# Nanobody variants against a LAGLIDADG domain protein

How can one binder suit both charged side chains that favor water and nonpolar rings that favor burial? That is the problem posed by this site on a homing endonuclease LAGLIDADG domain-containing protein from Alphaproteobacteria. All structures and effects on binding here are computed estimates, not measurements.

Target: MARSGLQGPYPLTEKTILNLVVNALDWSSAAVFALGDVKEKKFLIRRVGHADGDLANELKHYLGQYGAFRFRFYRSTRTAYNKECRLYHQFNPKDNAKHPTKPKNTKFTCPEPFCVLSE

Starting nanobody: QVQLQESGGGLVQPGGSLRLSCAASGFSVYEESMYWVRQAPEKGLEWVSTIYPDEGRTYYKDSVKGRFTVSRDNAKNTLYLQMNSLKPEDAAQYYCATEDDDYGDPSYRGQGTQVTVSS

Computed backbone of the complex, before any changes:
Amino acid sequence: MARSGLQGPYPLTEKTILNLVVNALDWSSAAVFALGDVKEKKFLIRRVGHADGDLANELKHYLGQYGAFRFRFYRSTRTAYNKECRLYHQFNPKDNAKHPTKPKNTKFTCPEPFCVLSE
Amino acid sequence: QVQLQESGGGLVQPGGSLRLSCAASGFSVYEESMYWVRQAPEKGLEWVSTIYPDEGRTYYKDSVKGRFTVSRDNAKNTLYLQMNSLKPEDAAQYYCATEDDDYGDPSYRGQGTQVTVSS
């Protein structure tokens, strides 16, 4: 029912990371990802995160922990962080114990107006 | 093509009620996060309410909490804002909005509908 706006789901494997991320034209762009499992032909999001040019390495940290992933590249670190925050609030993923951490050396705030971190 | 069309505004006395409608096309109102925002003359856009997919969670600006209710009708693909106990400070052009998934920021809204509260 709910849509994340991310591409996938894909099996979380070394092969899919190579083919879809490492070999992508946008491989070094900002990105957002969702991790989870497919159950009854639905992707169940358990974790969301962002990457600041290192999506392949970020996904490799989770090999063996999740069955599948979705992702999308974004034009900037700001838009990726915004999307990560929106997915966090939208899906309430059980493995995200804390609100998404802003990228280093930024003053980004959460885009959701009801959030205490939105300032 | 994503399109949003607001309606249901009008002139009402303080304490009165109005129900705003937002007819959507190009996507399902049950699959996307939807927002109500408003703009009074010579003021910026002000967030009013958010509704997340699946009839789950709703959030309201503090000044409208308890008076406004956001809802959806899947059969009509329409978002609603029920406004009760209207005050002069609620007078504004009201817009519904949703996110453009390709860019990760909210970028779609309709032309708005005017709410006027006479003293």

Numbering is sequential along each chain, not by antibody convention. Initially, the binder's acidic CDR3 meets target Arg72, Lys83 and Arg86, its CDR2 covers target His89, Gln90 and Phe114, and its CDR1 holds target Arg3. This nanobody is the first working design.

## 1. D102E

Binder Asp102, in CDR3, forms a salt bridge with target Arg72. The D102E variant shows essentially unchanged predicted binding and is not kept. Glu102 loses the bridge and only grazes target Tyr74, suggesting that this charge pair contributes little.

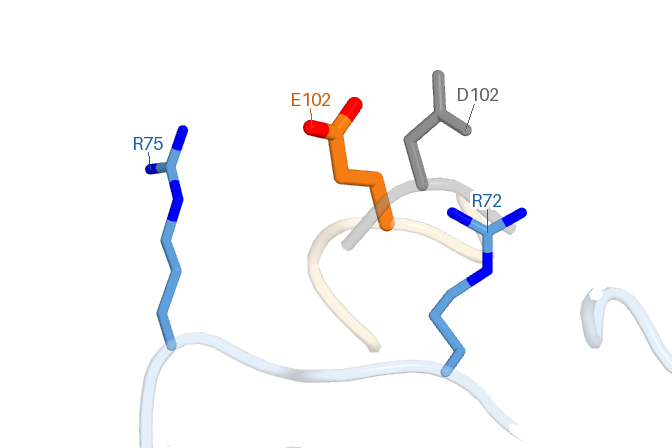
D102E with target Arg72 and Arg75, the old side chain in gray, the new in orange and target residues in blue. Only one of the repeated predictions is pictured each time, with dashes for its possible hydrogen bonds; only those that persist from model to model count as bonds in the text.

## 2. Y59L

Binder Tyr59, in CDR2, rests against target Phe114. If the binder takes on Y59L, its engagement is expected to be impaired. No reliable pose emerges, but leucine plausibly matches the phenyl ring less well than a flat aromatic side chain does.

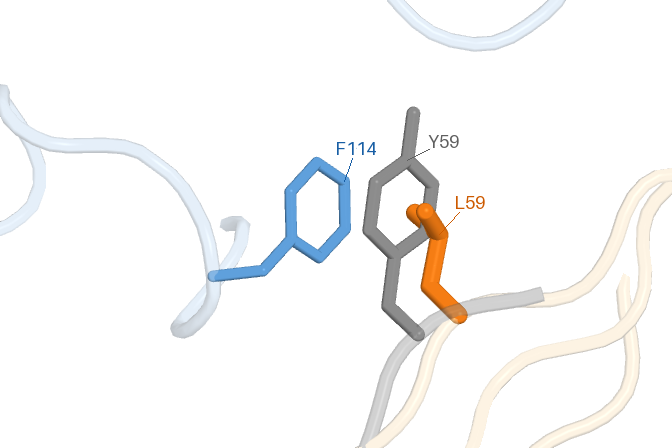
Y59L with target Phe114.

## 3. Y35S+R57F+Y59G

Binder Tyr35, in CDR1, grazes target Arg86 and Glu112. In CDR2, Arg57 hydrogen-bonds to the backbone of target His89 and Gln90, and Tyr59 meets target Phe114. Judged against the working design, this variant's predicted hold is looser. Its placement is uncertain. Losing the ring at 59 may contribute, though the three effects cannot be separated.

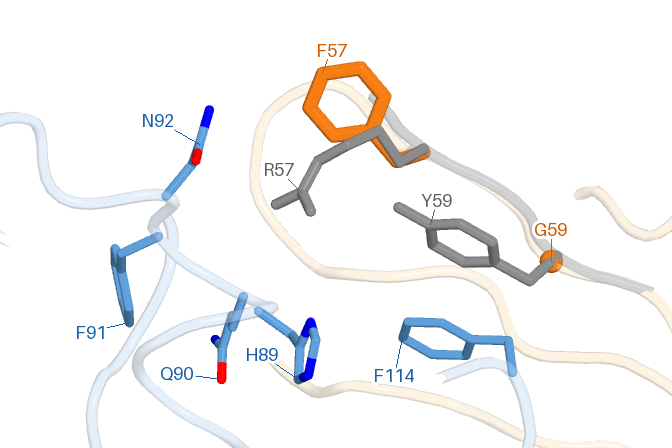
R57F+Y59G overlaid on the earlier pose, with target His89, Gln90 and Phe114.

## 4. S33D+Y52R+D101G

Binder Tyr52, in CDR2, lies against target His89, Gln90 and Phe114 and hydrogen-bonds to Glu112. Binder Ser33 skims target Gln90, while binder Asp101 skims target Gly5, Arg72 and Tyr74. Following these mutations, the modelled complex is less stable. There is no dependable pose, but trading a well-surrounded ring for flexible arginine is a plausible cost.

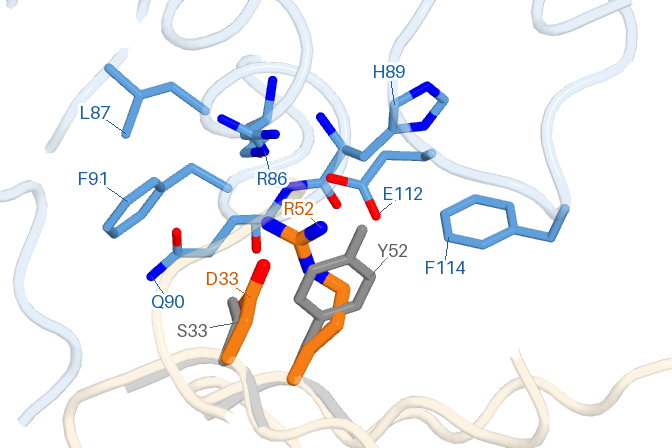
S33D+Y52R overlaid on the earlier pose, with target His89, Gln90, Glu112 and Phe114.

## 5. G104D

The backbone of binder Gly104, in CDR3, hydrogen-bonds to target Arg86. The G104D variant is predicted to bind about as well and is not kept. Asp104 merely brushes target Thr79, so the backbone bond seems dispensable here.

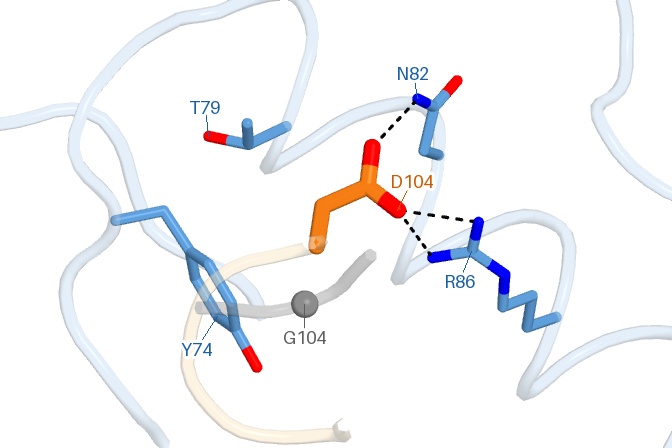
G104D with target Thr79, Asn82 and Arg86.

## 6. S33F+E99D+Y103W

Binder Ser33 skims target Gln90. In CDR3, Glu99 forms salt bridges with target Lys83 and Arg86, and Tyr103 leans on and hydrogen-bonds to target Arg75. The variant shows poorer predicted binding. Its geometry is unresolved: aspartate might fall short of the basic residues, or either new ring might crowd the interface.

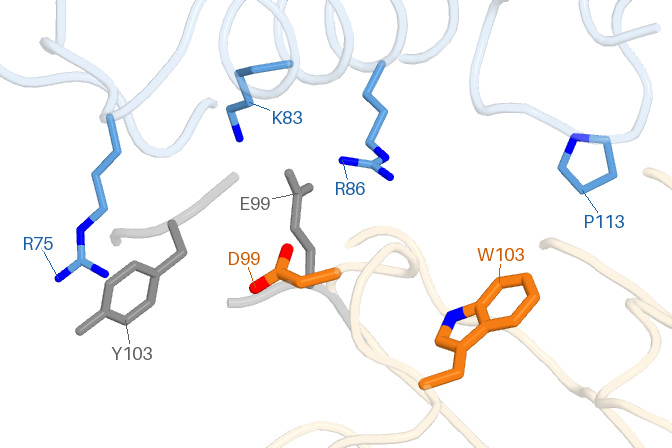
E99D+Y103W overlaid on the earlier pose, with target Arg75, Lys83 and Arg86.

## 7. Y30S+Y59F+E99Y

Binder Tyr30, in CDR1, has no lasting contact. Binder Tyr59 meets target Phe114, and binder Glu99 pairs with target Lys83 and Arg86. With these mutations, engagement is expected to be enhanced, and the variant becomes the working design.

Ser30 brushes target Met1 and Ala2, and Phe59 stays on target Phe114. Tyr99 lies against target Arg86 and hydrogen-bonds to the backbone of Pro111. Binder Tyr35 gains a hydrogen bond to target Glu112, and binder Thr50 reaches target Phe114. A ring along arginine may be worth more than salt bridges that compete with water, but no mutation is isolated here.

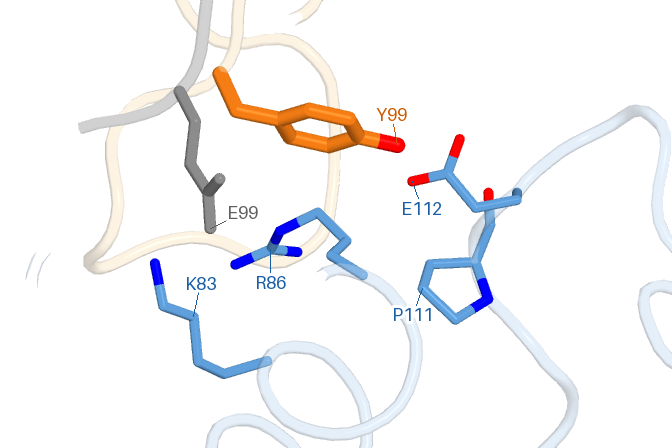
E99Y with target Lys83, Arg86, Pro111 and Glu112.

## 8. F59Y

Binder Phe59 sits against target Phe114. Judged against the working design, the F59Y variant's computed hold is neither firmer nor looser, so phenylalanine stays. Tyrosine makes the same contact. The hydroxyl appears unimportant, which points to Y30S, E99Y or both for the preceding gain.

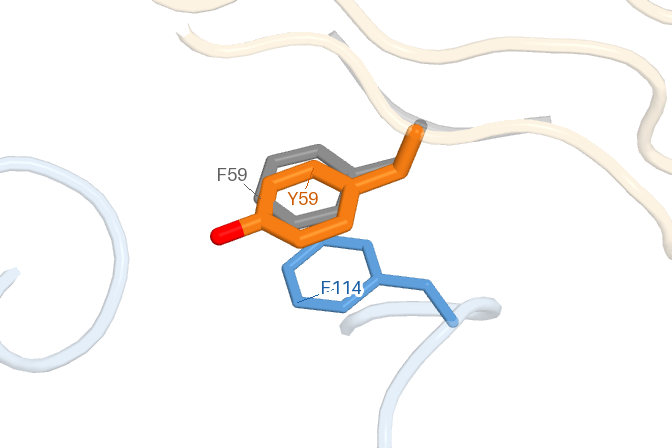
F59Y with target Phe114.

## 9. T50I+Y52Q+G104L

Binder Thr50 and Tyr52 both touch target Phe114, with Tyr52 also engaging target His89, Gln90 and Glu112. Binder Gly104 now only grazes target Asn82 and Arg86. Following these mutations, the complex is predicted to be far less stable. No trustworthy pose explains this, though both the lost ring and the added bulk are candidates.

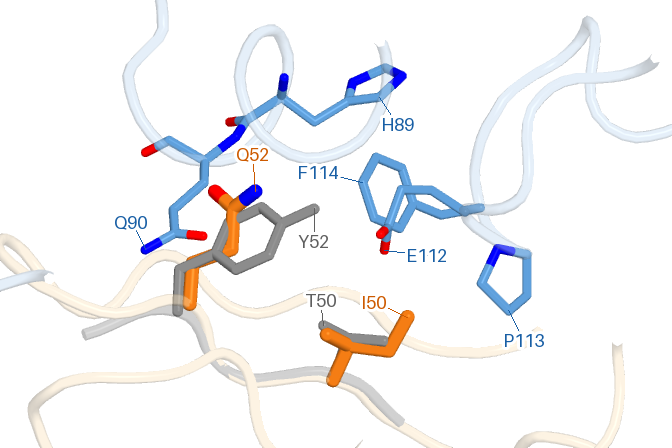
T50I+Y52Q overlaid on the earlier pose, with target His89, Gln90, Glu112 and Phe114.

## 10. Y35R+Y52Q+R57Y

Binder Tyr35 and Tyr52 hydrogen-bond to target Glu112, and binder Arg57 to the backbone of target His89 and Gln90. The variant is predicted to bind far worse. It cannot be placed with confidence. Replacing three hydrogen-bonding side chains together probably disrupts the polar network, but their individual costs are unknown.

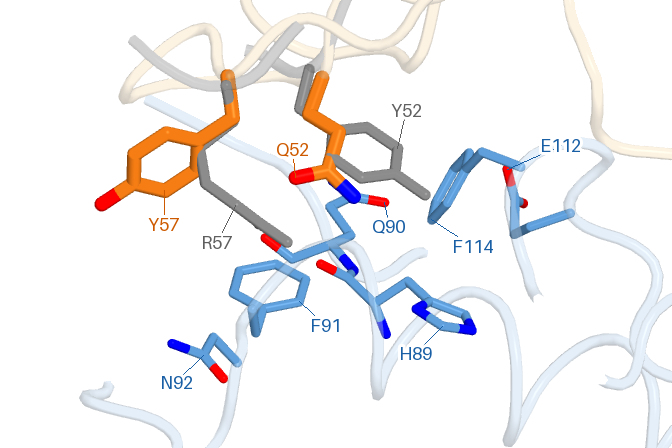
Y52Q+R57Y overlaid on the earlier pose, with target His89, Gln90 and Glu112.

## 11. P106I

Binder Pro106, in CDR3, makes no consistent contact in the working design. The P106I variant shows far better predicted binding and is carried forward.

Ile106 settles against target Pro113. Elsewhere, binder Ser30 gains a backbone hydrogen bond with target Met1, binder Tyr52 presses against target Glu112, and binder Tyr99 hydrogen-bonds to target Asn82, while binder Pro53 leaves target Gln90. Isoleucine likely buries the nonpolar proline ring of the target, and a freer CDR3 backbone may help seat the whole binder.

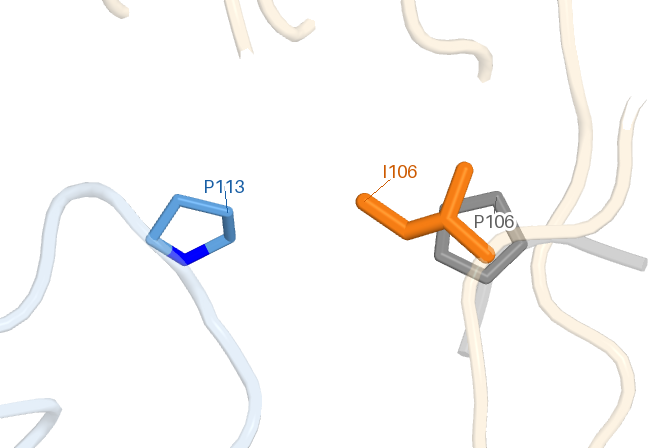
P106I with target Pro113.

## 12. G104I

Binder Gly104 lightly touches target Asn82. If the binder takes on G104I, its engagement is expected to be severely impaired. Ile104 reaches target Arg78, but the contacts just gained by binder Ser30, Tyr52 and Tyr99 disappear. A side chain branched next to the backbone may reshape the loop and shift the binder.

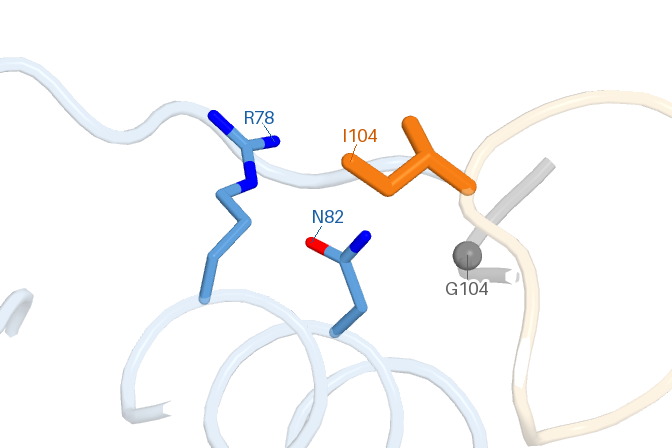
G104I with target Arg78 and Asn82.

## 13. I106L

Binder Ile106 rests on target Pro113. Against the working design, the I106L variant's modelled hold is looser. Leu106 finds no stable partner, and the same contacts of binder Ser30, Tyr52 and Tyr99 are lost. Since leucine is an isomer of isoleucine, shape appears to matter beyond hydrophobicity or the removal of proline.

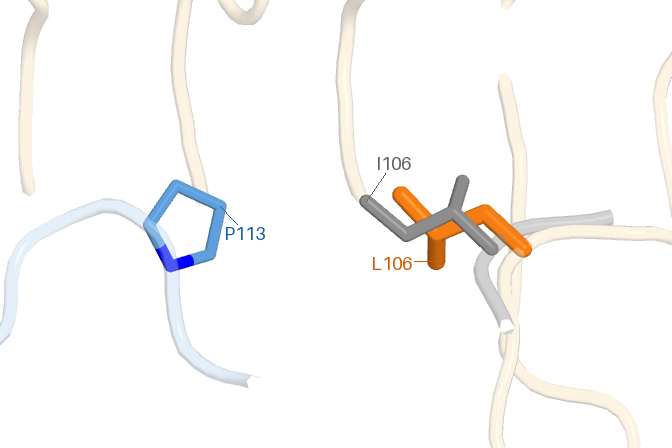
I106L with target Pro113.

## 14. Y52V

Binder Tyr52 nestles among target His89, Gln90, Glu112 and Phe114, hydrogen-bonding to the glutamate. Following Y52V, the computed complex is less stable. Val52 keeps none of these contacts, presumably because it is too short and has no hydroxyl. This supports a role for the loss of Tyr52 in trials 4, 9 and 10.

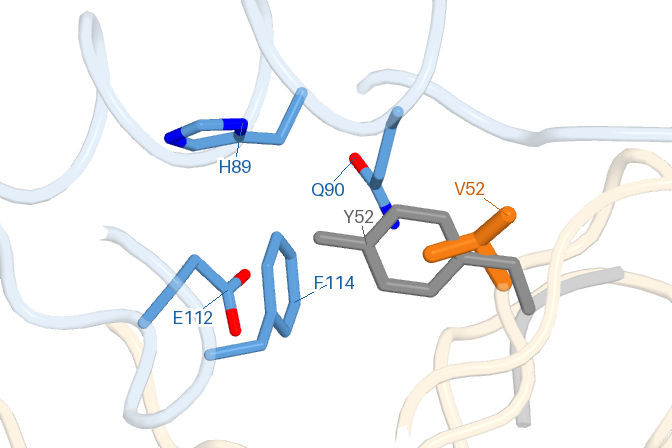
Y52V with target His89, Gln90, Glu112 and Phe114.

## 15. E31D+F59Y+D100Y

Binder Glu31, in CDR1, holds target Arg3 through a backbone hydrogen bond, packing and a salt bridge. Binder Phe59 meets target Phe114, and binder Asp100 has no regular partner. The variant is predicted to bind far worse.

Asp31 keeps only the backbone bond to target Arg3 and adds a hydrogen bond to Met1. Tyr59 stays on target Phe114, and Tyr100 leans on target Arg3. Binder Tyr99 loses target Asn82 and Pro111, suggesting that the new neighboring ring may displace it.

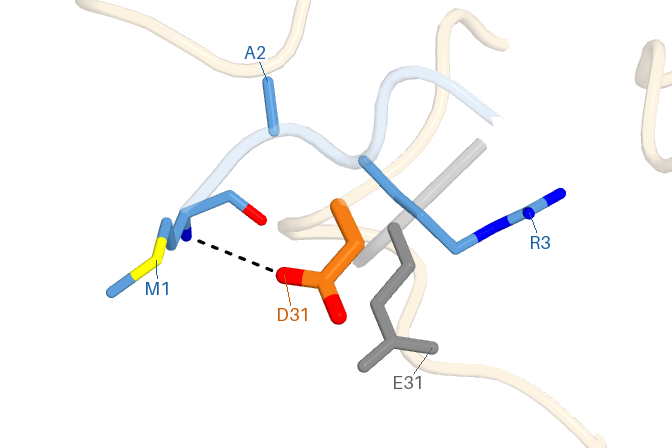
E31D with target Met1, Ala2 and Arg3.

## 16. G104T

Binder Gly104 again starts in slight contact with target Asn82. The G104T variant shows much poorer predicted binding. Like isoleucine, Thr104 meets target Arg78 and costs the same contacts elsewhere. Their shared beta-branching is a plausible cause, since aspartate lacks it and is tolerated in trial 5, albeit in a different background.

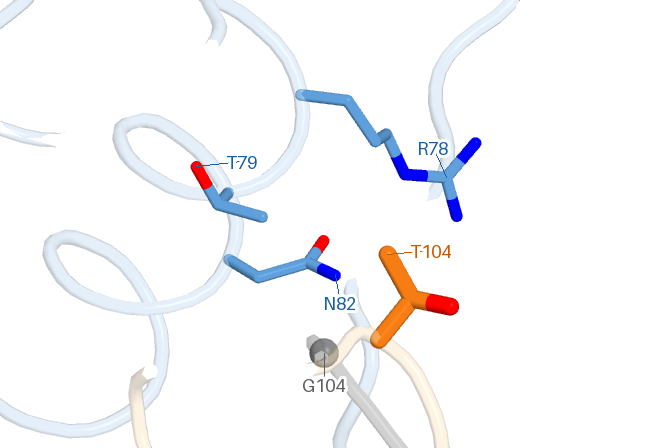
G104T with target Arg78, Thr79 and Asn82.

## 17. E31D

Binder Glu31 engages both the backbone and side chain of target Arg3. With E31D alone, engagement is expected to be roughly preserved, and the working design stands. Asp31 makes no persistent contact, and binder Ser30 loses its bond to target Met1. These contacts seem expendable, leaving D100Y, alone or in combination, as the likeliest liability in trial 15.

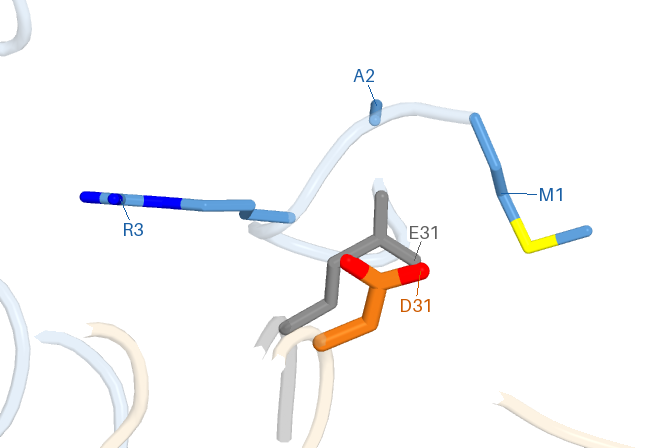
E31D with target Met1, Ala2 and Arg3.

## What the target wants

The best design in the series is that of trial 11, carrying Y30S+Y59F+E99Y+P106I. Its predicted binding is far better than that of the start, and its interface is modelled with confidence.

Final nanobody: QVQLQESGGGLVQPGGSLRLSCAASGFSVSEESMYWVRQAPEKGLEWVSTIYPDEGRTFYKDSVKGRFTVSRDNAKNTLYLQMNSLKPEDAAQYYCATYDDDYGDISYRGQGTQVTVSS

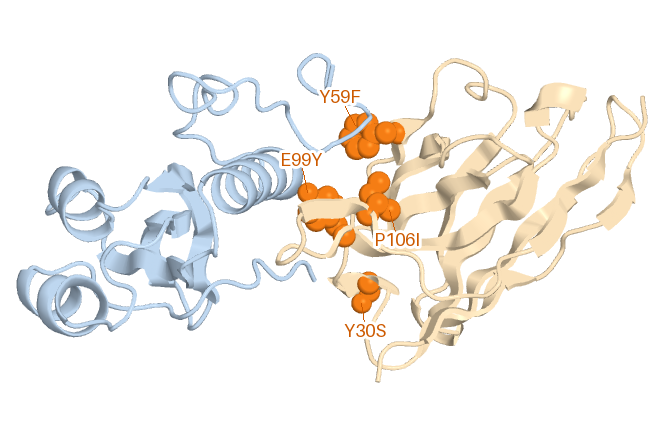
The final complex, with the target in pale blue, the binder in pale orange and side chains that differ from the start as orange spheres.

The predictions favor close nonpolar cover for target Pro113 and Phe114: isoleucine at binder position 106 and phenylalanine or tyrosine at 59, alongside framework Trp47 and CDR2 Thr50. They also favor binder Tyr52, which spans the target's helix and loop. Less directly, they support binder Tyr99 against target Arg86 and the hydrogen bonds of binder Tyr35 and Arg57, none of which is tested alone.

The salt bridges to target Arg72 from binder Asp102, and to target Arg3 from binder Glu31, appear to matter little. In the binder, the predictions disfavor leucine at 59 or 106, valine at 52 and possibly tyrosine at 100. At 104 they favor keeping glycine and avoiding beta-branched side chains, even when these add a contact.